The target is a plasmid stabilization protein from Alteromonas.

Target sequence: MSNLTSYLLSKDAENDIREVVRYTLKNWGEKQVKLYRSALRNQFDKIGTNEVVCKYYSKTLPSVKFTIVKEHFIFYISPPNEKPIIIAVLHKSRDMVRHLSSRSKGTLY

Starting nanobody, numbered sequentially along the chain: QVQLQESGGGLVQAGGSLRLSCAASGSVSSDDLWTWYRQAPGKQREWVATMLSANLTVYASSVEGRFTLSRDNAKNTVYLQMNSLKPEDTAVYYCNLSKNSSGYWGQGTQVTVSS

The predicted pose of the binder on its target:
């Protein structure tokens, strides 16, 4: 991603996106990959221009926001006066949401 | 308010290691975000890593696997352990502490990696 975007991706987020692309290609083909990448990019751009209605993830990680596109949560942080950083792109499965909550509780121990 | 003091920069040969420190004087809460940025001459400031909690840190792809951010809660200090350094890691490294809508910056520490 170039430094000219309105947002940044962490390495983990880049890996998440590659996994989404690989899974989509395998199951639905190239046309769906293009549509899904476009949807993700559009939502990332909206995060970068502060045009999303976001929700906060957890009291233990109060700076973490999320929004949704298709079947995925996009998690990000917005440091003041700096570009937002996309930190994860995770499938909406109940197990994945529960896993994130458990990880937050574990960091408090 | 909060003052940040960076240390640990210097000259190192490629493949070497350095550990940067950023100590906060003043009140720091668990909600605050600790971030390292770097800026090479003539380039825009580049995000390096952010600690969201004691156990959750995110990294830029250019440094992941080589840099590790850690925290000493007793000293209100974060450390950036930089291994396998490359000449392209040469920059002034800045520590930032983000509290709600305000950010605090250190004055920077120079890291120079020679080939």
């Amino acid at each position: 991603m170039s430094n000219l975007t309105s947002y940044l991706l962490s390495k983990d987020a880049e890996n998440d996106i590659r996994e989404v692309v690989r899974y989509t290609l395998k199951n639905w083909g190239e046309k769906q990959v293009k549509l899904y990448r476009s949807a993700l990019r559009n939502q990332f751009d909206k995060i970068g221009t502060n045009e999303v209605v976001c929700k906060y993830y957890s009291k233990t990680l109060p700076s973490v926001k999320f929004t949704i596109v298709k079947e995925h949560f996009i998690f990000y942080i917005s440091p003041p006066n700096e570009k937002p950083i996309i930190i994860a792109v995770l499938h909406k499965s109940r197990d994945m949401v529960r896993h994130l909550s458990s990880r937050s509780k574990g960091t408090l121990y | 308010q909060v003052q940040l003091q960076e240390s640990g920069g210097g000259l190192v040969q490629a493949g070497g290691s350095l550990r940067l420190s950023c100590a906060a004087s003043g009140s720091v809460s668990s909600d605050d975000l600790w971030t390292w940025y770097r800026q090479a001459p003539g380039k825009q400031r580049e995000w390096v890593a952010t600690m969201l909690s004691a156990n959750l840190t995110v990294y830029a792809s250019s440094v992941e696997g080589r840099f590790t951010l850690s925290r000493d809660n007793a000293k209100n200090t974060v450390y950036l352990q930089m291994n396998s350094l490359k000449p392209e890691d040469t920059a002034v490294y800045y520590c930032n502490l983000s509290k709600n809508s305000s950010g605090y910056w250190g004055q920077g520490t120079q890291v120079t990696v020679s080939s």

Every structure and outcome here comes from computer prediction, and none has been measured in an experiment.

We begin in the binder's CDR2 with Ala54 to Pro, and the predicted effect is positive. Neither residue makes a steady contact with the target, so contacts don't explain the gain, though proline may stiffen the loop in a useful shape. This variant becomes our template, the best design so far and the base for the next mutation.

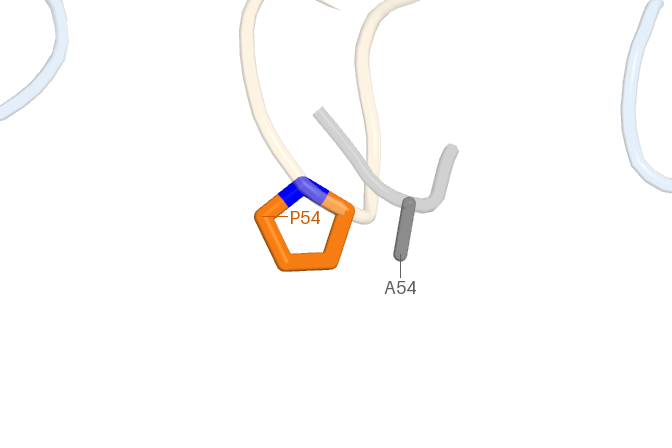
Ala54 to Pro, with no target residue close enough to draw; in these close-ups the old side chain is gray, the new one orange and target residues blue. Throughout, dashed lines are the polar contacts of just the one model drawn; the discussion ignores those that don't recur across predictions.

In CDR3, Gly103 to Ser is predicted to diminish binding sharply. The glycine only grazes the target's Pro80, yet with serine the binder has no reliable placement at all. Perhaps the loop needs a backbone shape that comes easily only to glycine, so we keep it.

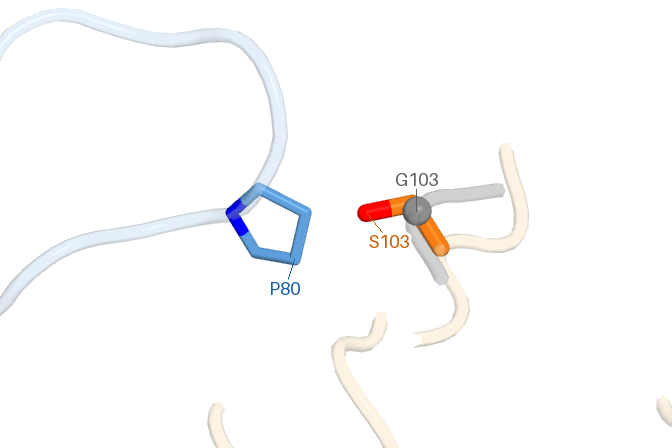
Gly103 to Ser, shown with target Pro80.

Back in CDR2, Asn55 to Asp gives a better predicted binder. The asparagine hydrogen-bonds to the backbone at target Ser104, while the aspartate only brushes Ser104 and Lys105. The gain may come from placing a negative charge near that lysine, although no salt bridge appears. Asp55 joins the template.

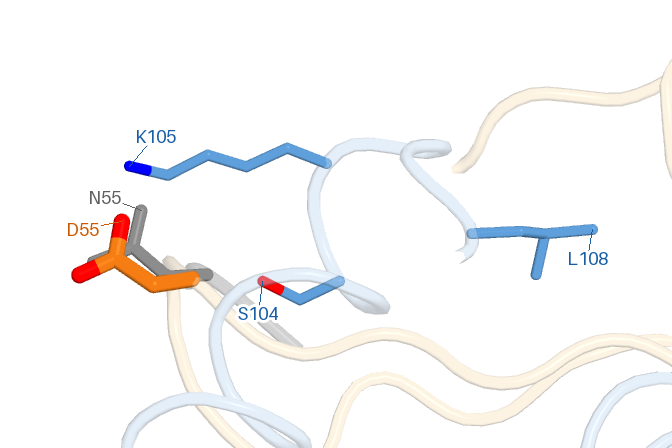
Asn55 to Asp, with target Ser104, Lys105 and Leu108.

Ser102 to Asn, in CDR3, is predicted to be tolerated, with no real gain. Both small polar residues sit at the fringe of the target's Pro80, and the template stays as it is.

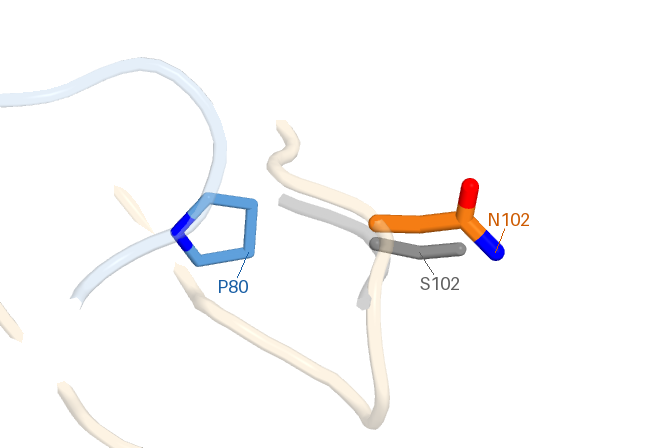
Ser102 to Asn beside target Pro80.

Leu52 to Ile, in CDR2, is predicted to boost binding. Leucine rests against target Ile77, and isoleucine reaches both Ile77 and Ile87, so branching closer to the backbone seems to suit these hydrophobic strand residues. Elsewhere, binder Asp31 gains a backbone hydrogen bond to target Ser63, while binder Leu56 loses contact with target Ser104. We carry Ile52 forward.

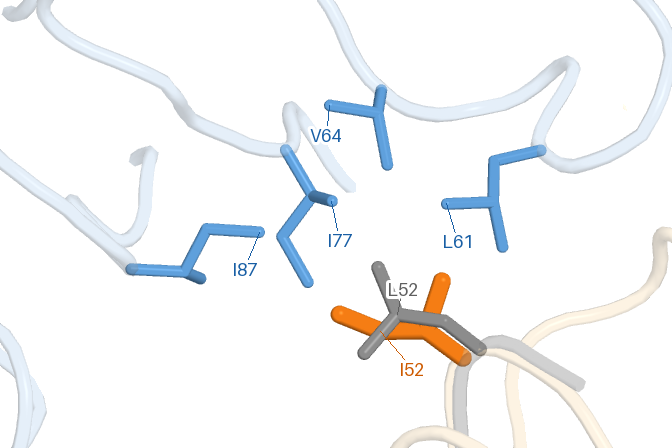
Leu52 to Ile, with target Leu61, Val64, Ile77 and Ile87.

Nearby in CDR2, Val58 to Ile leaves predicted binding about level. The extra carbon adds target Ile85 to the existing contact with Ile87, but touching more of this surface brings no clear benefit. The template keeps valine.

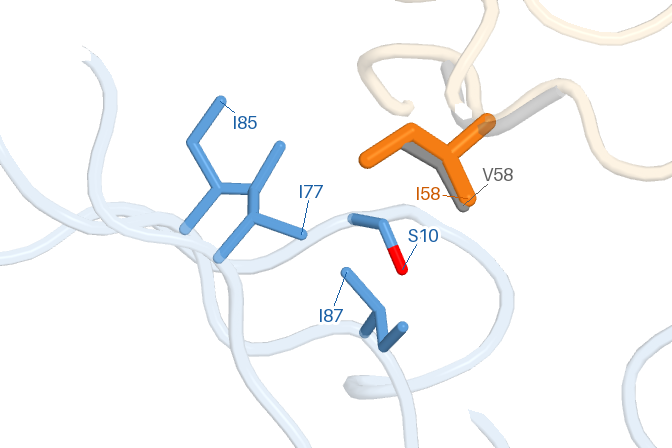
Val58 to Ile, with target Ser10, Ile77, Ile85 and Ile87.

For Ser98 to Glu, in CDR3, the predicted effect is strongly negative. Both residues lie against the target's Pro80, but with glutamate the binder shifts, and its Asp31 loses the hydrogen bond to target Ser63. A long, charged side chain probably fits poorly against this proline. Serine stays.

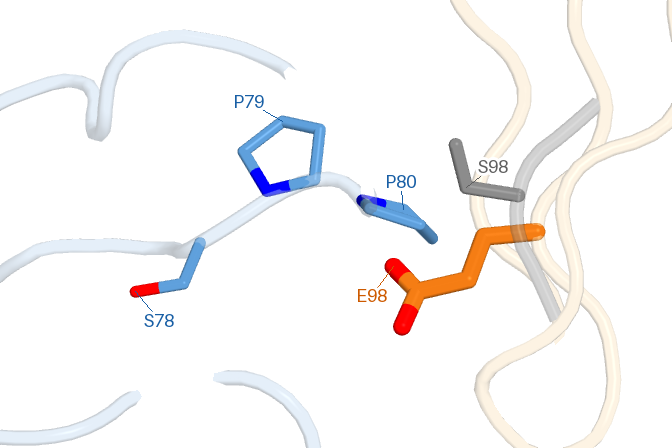
Ser98 to Glu, with target Ser78, Pro79 and Pro80.

Ser53 to Phe, in CDR2, makes a poorer predicted binder. The serine lightly touches target Leu61, whereas the phenylalanine lies against target Arg37 and Arg41, with the nanobody docked differently. The ring may be hard to accommodate in the original arrangement, and we leave it behind.

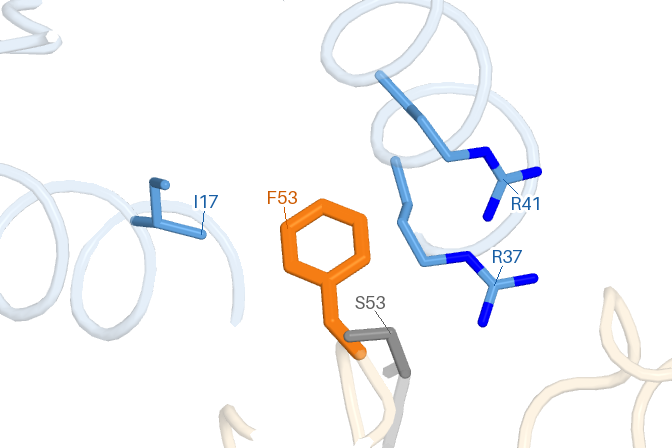
Ser53 to Phe, with the old binder laid onto the new pose and target Ile17, Arg37 and Arg41 drawn.

At the same position, Ser53 to Ile is far inferior by the score. Isoleucine makes fuller contact with target Leu61, which sounds like a good hydrophobic match, so the contacts don't account for the loss. Taken with phenylalanine, it suggests that this spot prefers something small or polar, and serine remains.

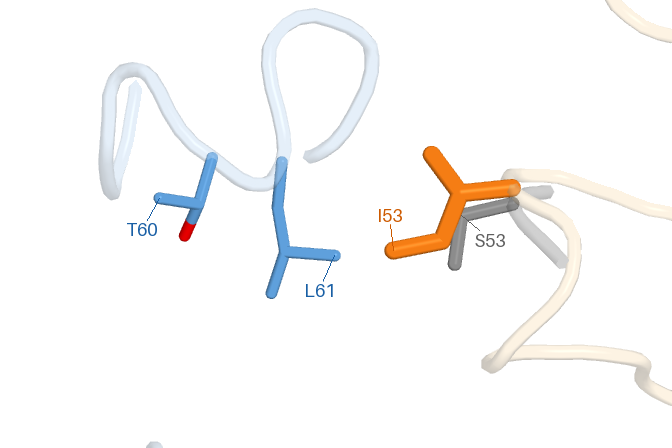
Ser53 to Ile, with target Thr60 and Leu61.

Thr50 to Asn, also in CDR2, is predicted to be damaging. Threonine sits against target Ile77, while asparagine ends up against Val21 and Leu25 in a different binding arrangement. Trading a methyl-bearing side chain for a polar amide plausibly weakens the fit to Ile77. We keep threonine.

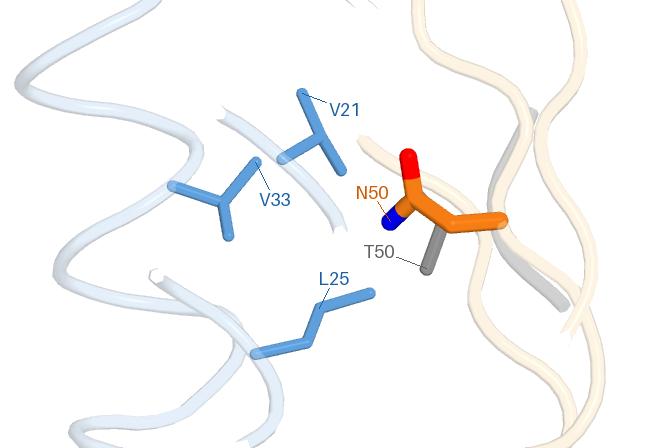
Thr50 to Asn, with the old binder laid onto the new pose and target Val21, Leu25 and Val33 drawn.

Further along CDR2, Thr57 to Asn is predicted to diminish binding greatly. The threonine's backbone hydrogen bond with target Ser104 disappears, leaving only a glancing contact with Arg103. Losing that link may loosen the loop from the target's helix, and the variant is set aside.

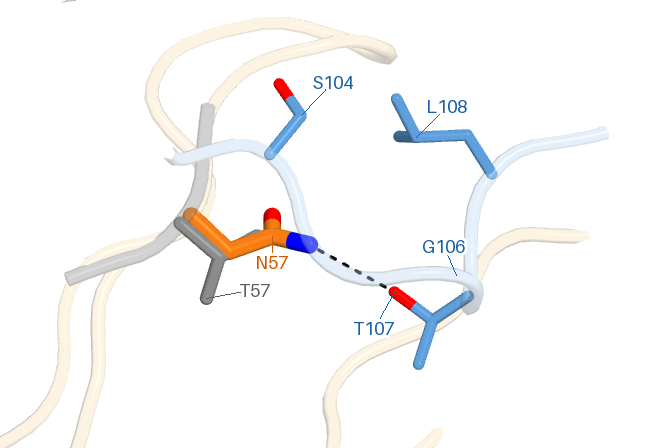
Thr57 to Asn, with target Ser104, Gly106, Thr107 and Leu108.

With Thr57 to His, the predicted effect is neutral. Histidine preserves the backbone hydrogen bond with target Ser104, which suggests that this bond matters more than having threonine in particular. The template is unchanged.

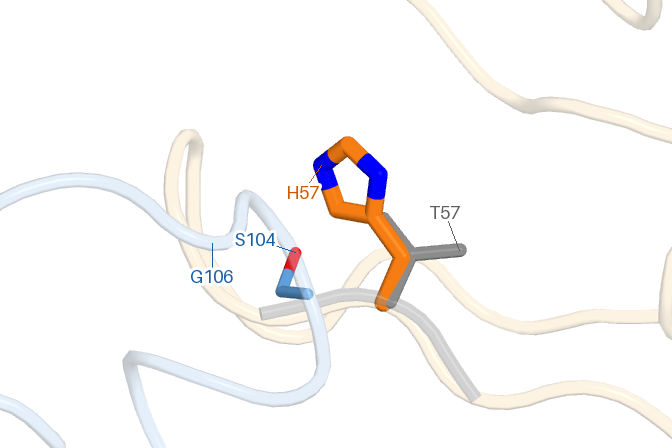
Thr57 to His, with target Ser104 and Gly106.

One residue back, Leu56 to Tyr is predicted to be advantageous. Leucine contacts only target Leu61, while tyrosine also reaches Ile87, Leu100, Arg103 and Ser104. Its broad ring spans a loop, a strand and a helix, plausibly covering hydrophobic surface while offering a hydroxyl to polar surroundings. Tyr56 enters the template.

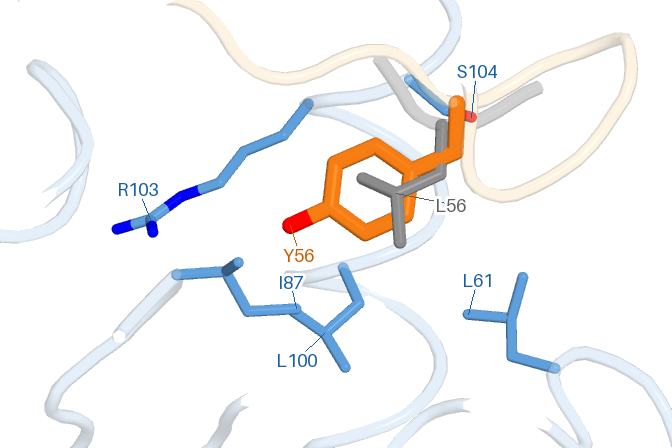
Leu56 to Tyr, with target Leu61, Ile87, Leu100, Arg103 and Ser104.

Over in CDR1, Asp31 to Lys is neither better nor worse as a predicted binder. Lysine still leans on target Pro62 but gives up the backbone hydrogen bond to Ser63. Neither that bond nor the sign of the charge appears decisive, and we stay with aspartate.

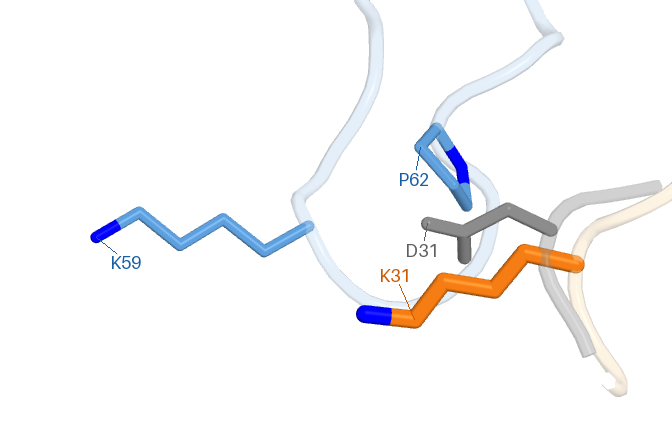
Asp31 to Lys, with target Lys59 and Pro62.

Returning to CDR3, Ser102 to Met scores about the same as the template. Like serine and asparagine, the longer, hydrophobic methionine only skims target Pro80, and it is not adopted.

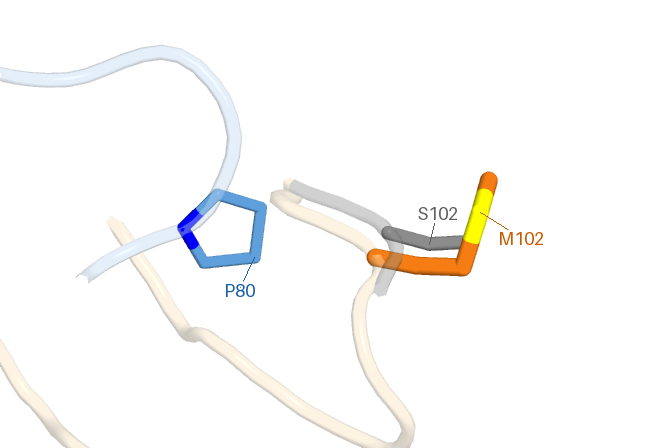
Ser102 to Met beside target Pro80.

Tyr56 to Phe, in CDR2, has a negative predicted effect. The ring contacts the same target residues, and binder Leu33 even gains a contact with target Pro79. Since only the hydroxyl is removed, we can infer that it contributes, although no hydrogen bond is identified for it. Tyrosine stays.

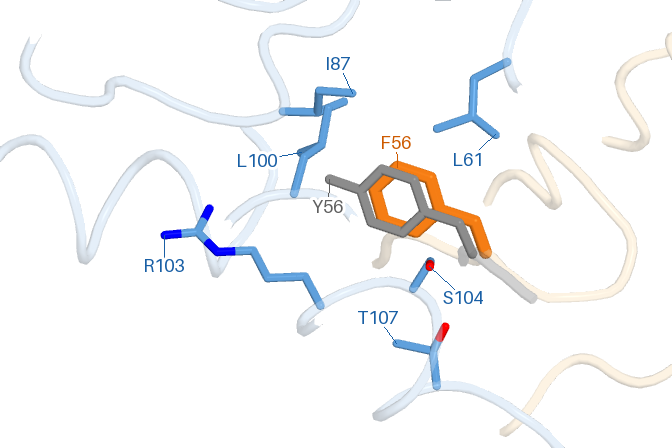
Tyr56 to Phe, with target Leu61, Ile87, Leu100, Arg103, Ser104 and Thr107.

In CDR1, Asp31 to Tyr is predicted to be tolerated without improving anything. As with lysine, the contact with target Pro62 survives and the hydrogen bond to Ser63 does not. Acidic, basic and aromatic residues all seem acceptable here, and the template retains aspartate.

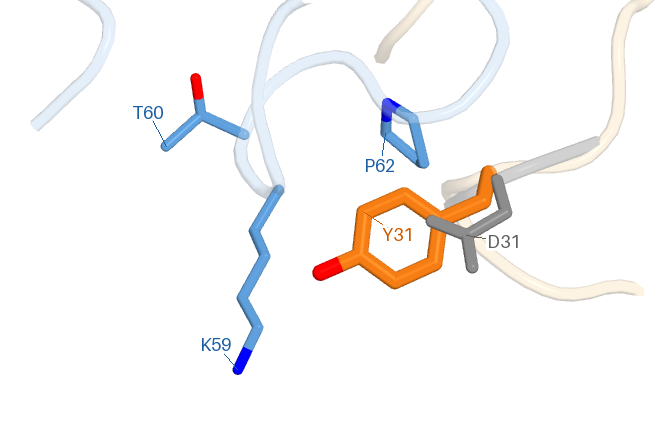
Asp31 to Tyr, with target Lys59, Thr60 and Pro62.

Asn100 to Val, in CDR3, makes little difference to predicted binding. Both residues have only marginal contact with target Pro80, so a hydrophobic side chain probably has little to bury. Asparagine remains.

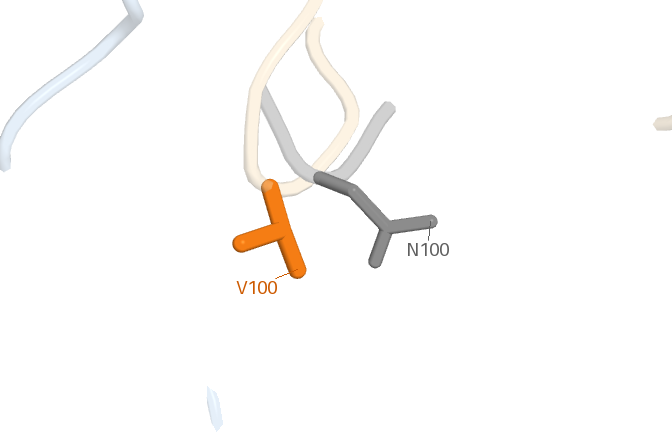
Asn100 to Val, with no target residue close enough to draw.

Tyr59 to Ser, in CDR2, comes out about even by the score. Its hydrogen bond with target Lys11 runs from backbone to backbone and persists without the ring, which probably explains the indifference. We keep the template.

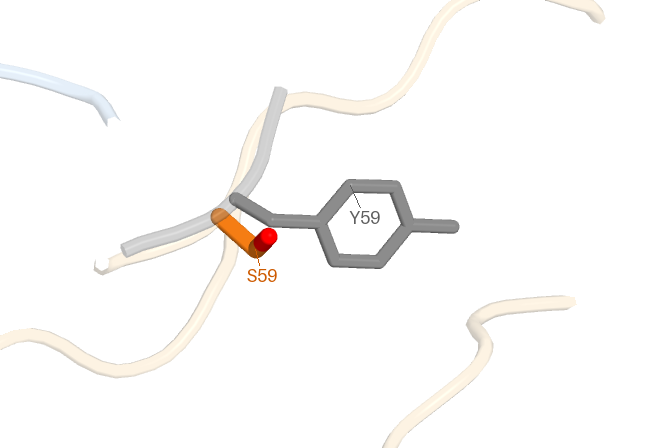
Tyr59 to Ser, with no target residue close enough to draw.

The best design therefore carries Leu52 to Ile, Ala54 to Pro, Asn55 to Asp and Leu56 to Tyr, all in CDR2. It is a far better predicted binder than the starting nanobody, and its interface is modelled with confidence.

Final sequence: QVQLQESGGGLVQAGGSLRLSCAASGSVSSDDLWTWYRQAPGKQREWVATMISPDYTVYASSVEGRFTLSRDNAKNTVYLQMNSLKPEDTAVYYCNLSKNSSGYWGQGTQVTVSS

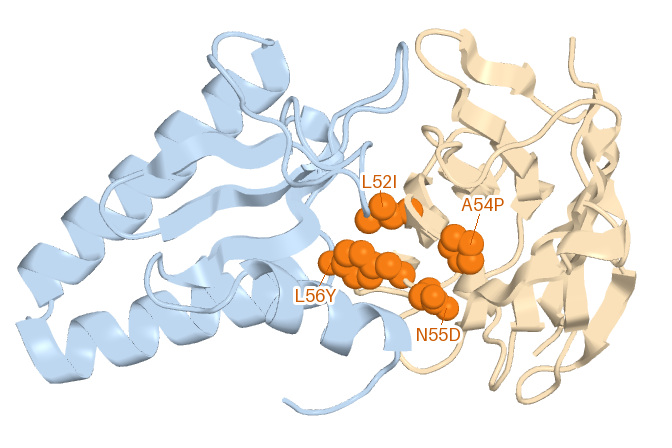
The whole final complex, with the target pale blue, the binder pale orange and the side chains that differ from the start as orange spheres.

So what does this target want? The predictions favor a close hydrophobic fit to its strand residues Ile77, Ile85 and Ile87, supplied by the binder's Trp47, Thr50, Ile52 and Val58. They favor an aromatic ring with a hydroxyl at binder position 56, reaching from target Leu61 to the helix bearing Leu100, Arg103 and Ser104. Beside it, they prefer proline at 54, aspartate at 55, and a residue at 57 that preserves the backbone hydrogen bond with target Ser104.

The framework contributes too, although these variants leave it untested. Binder Arg45 forms a salt bridge with target Glu82, which Tyr37 and Trp105 also contact. Binder Gln44 hydrogen-bonds to target Asn3, and binder Ser61 and Glu64 lie against target Lys11.

Binder positions 31, 59, 100 and 102 accept the replacements tried, with no predicted gain. What the predictions disfavor is a large hydrophobic residue at 53, asparagine at 50 or 57, glutamate at 98 against the target's Pro80, and serine in place of the glycine at 103.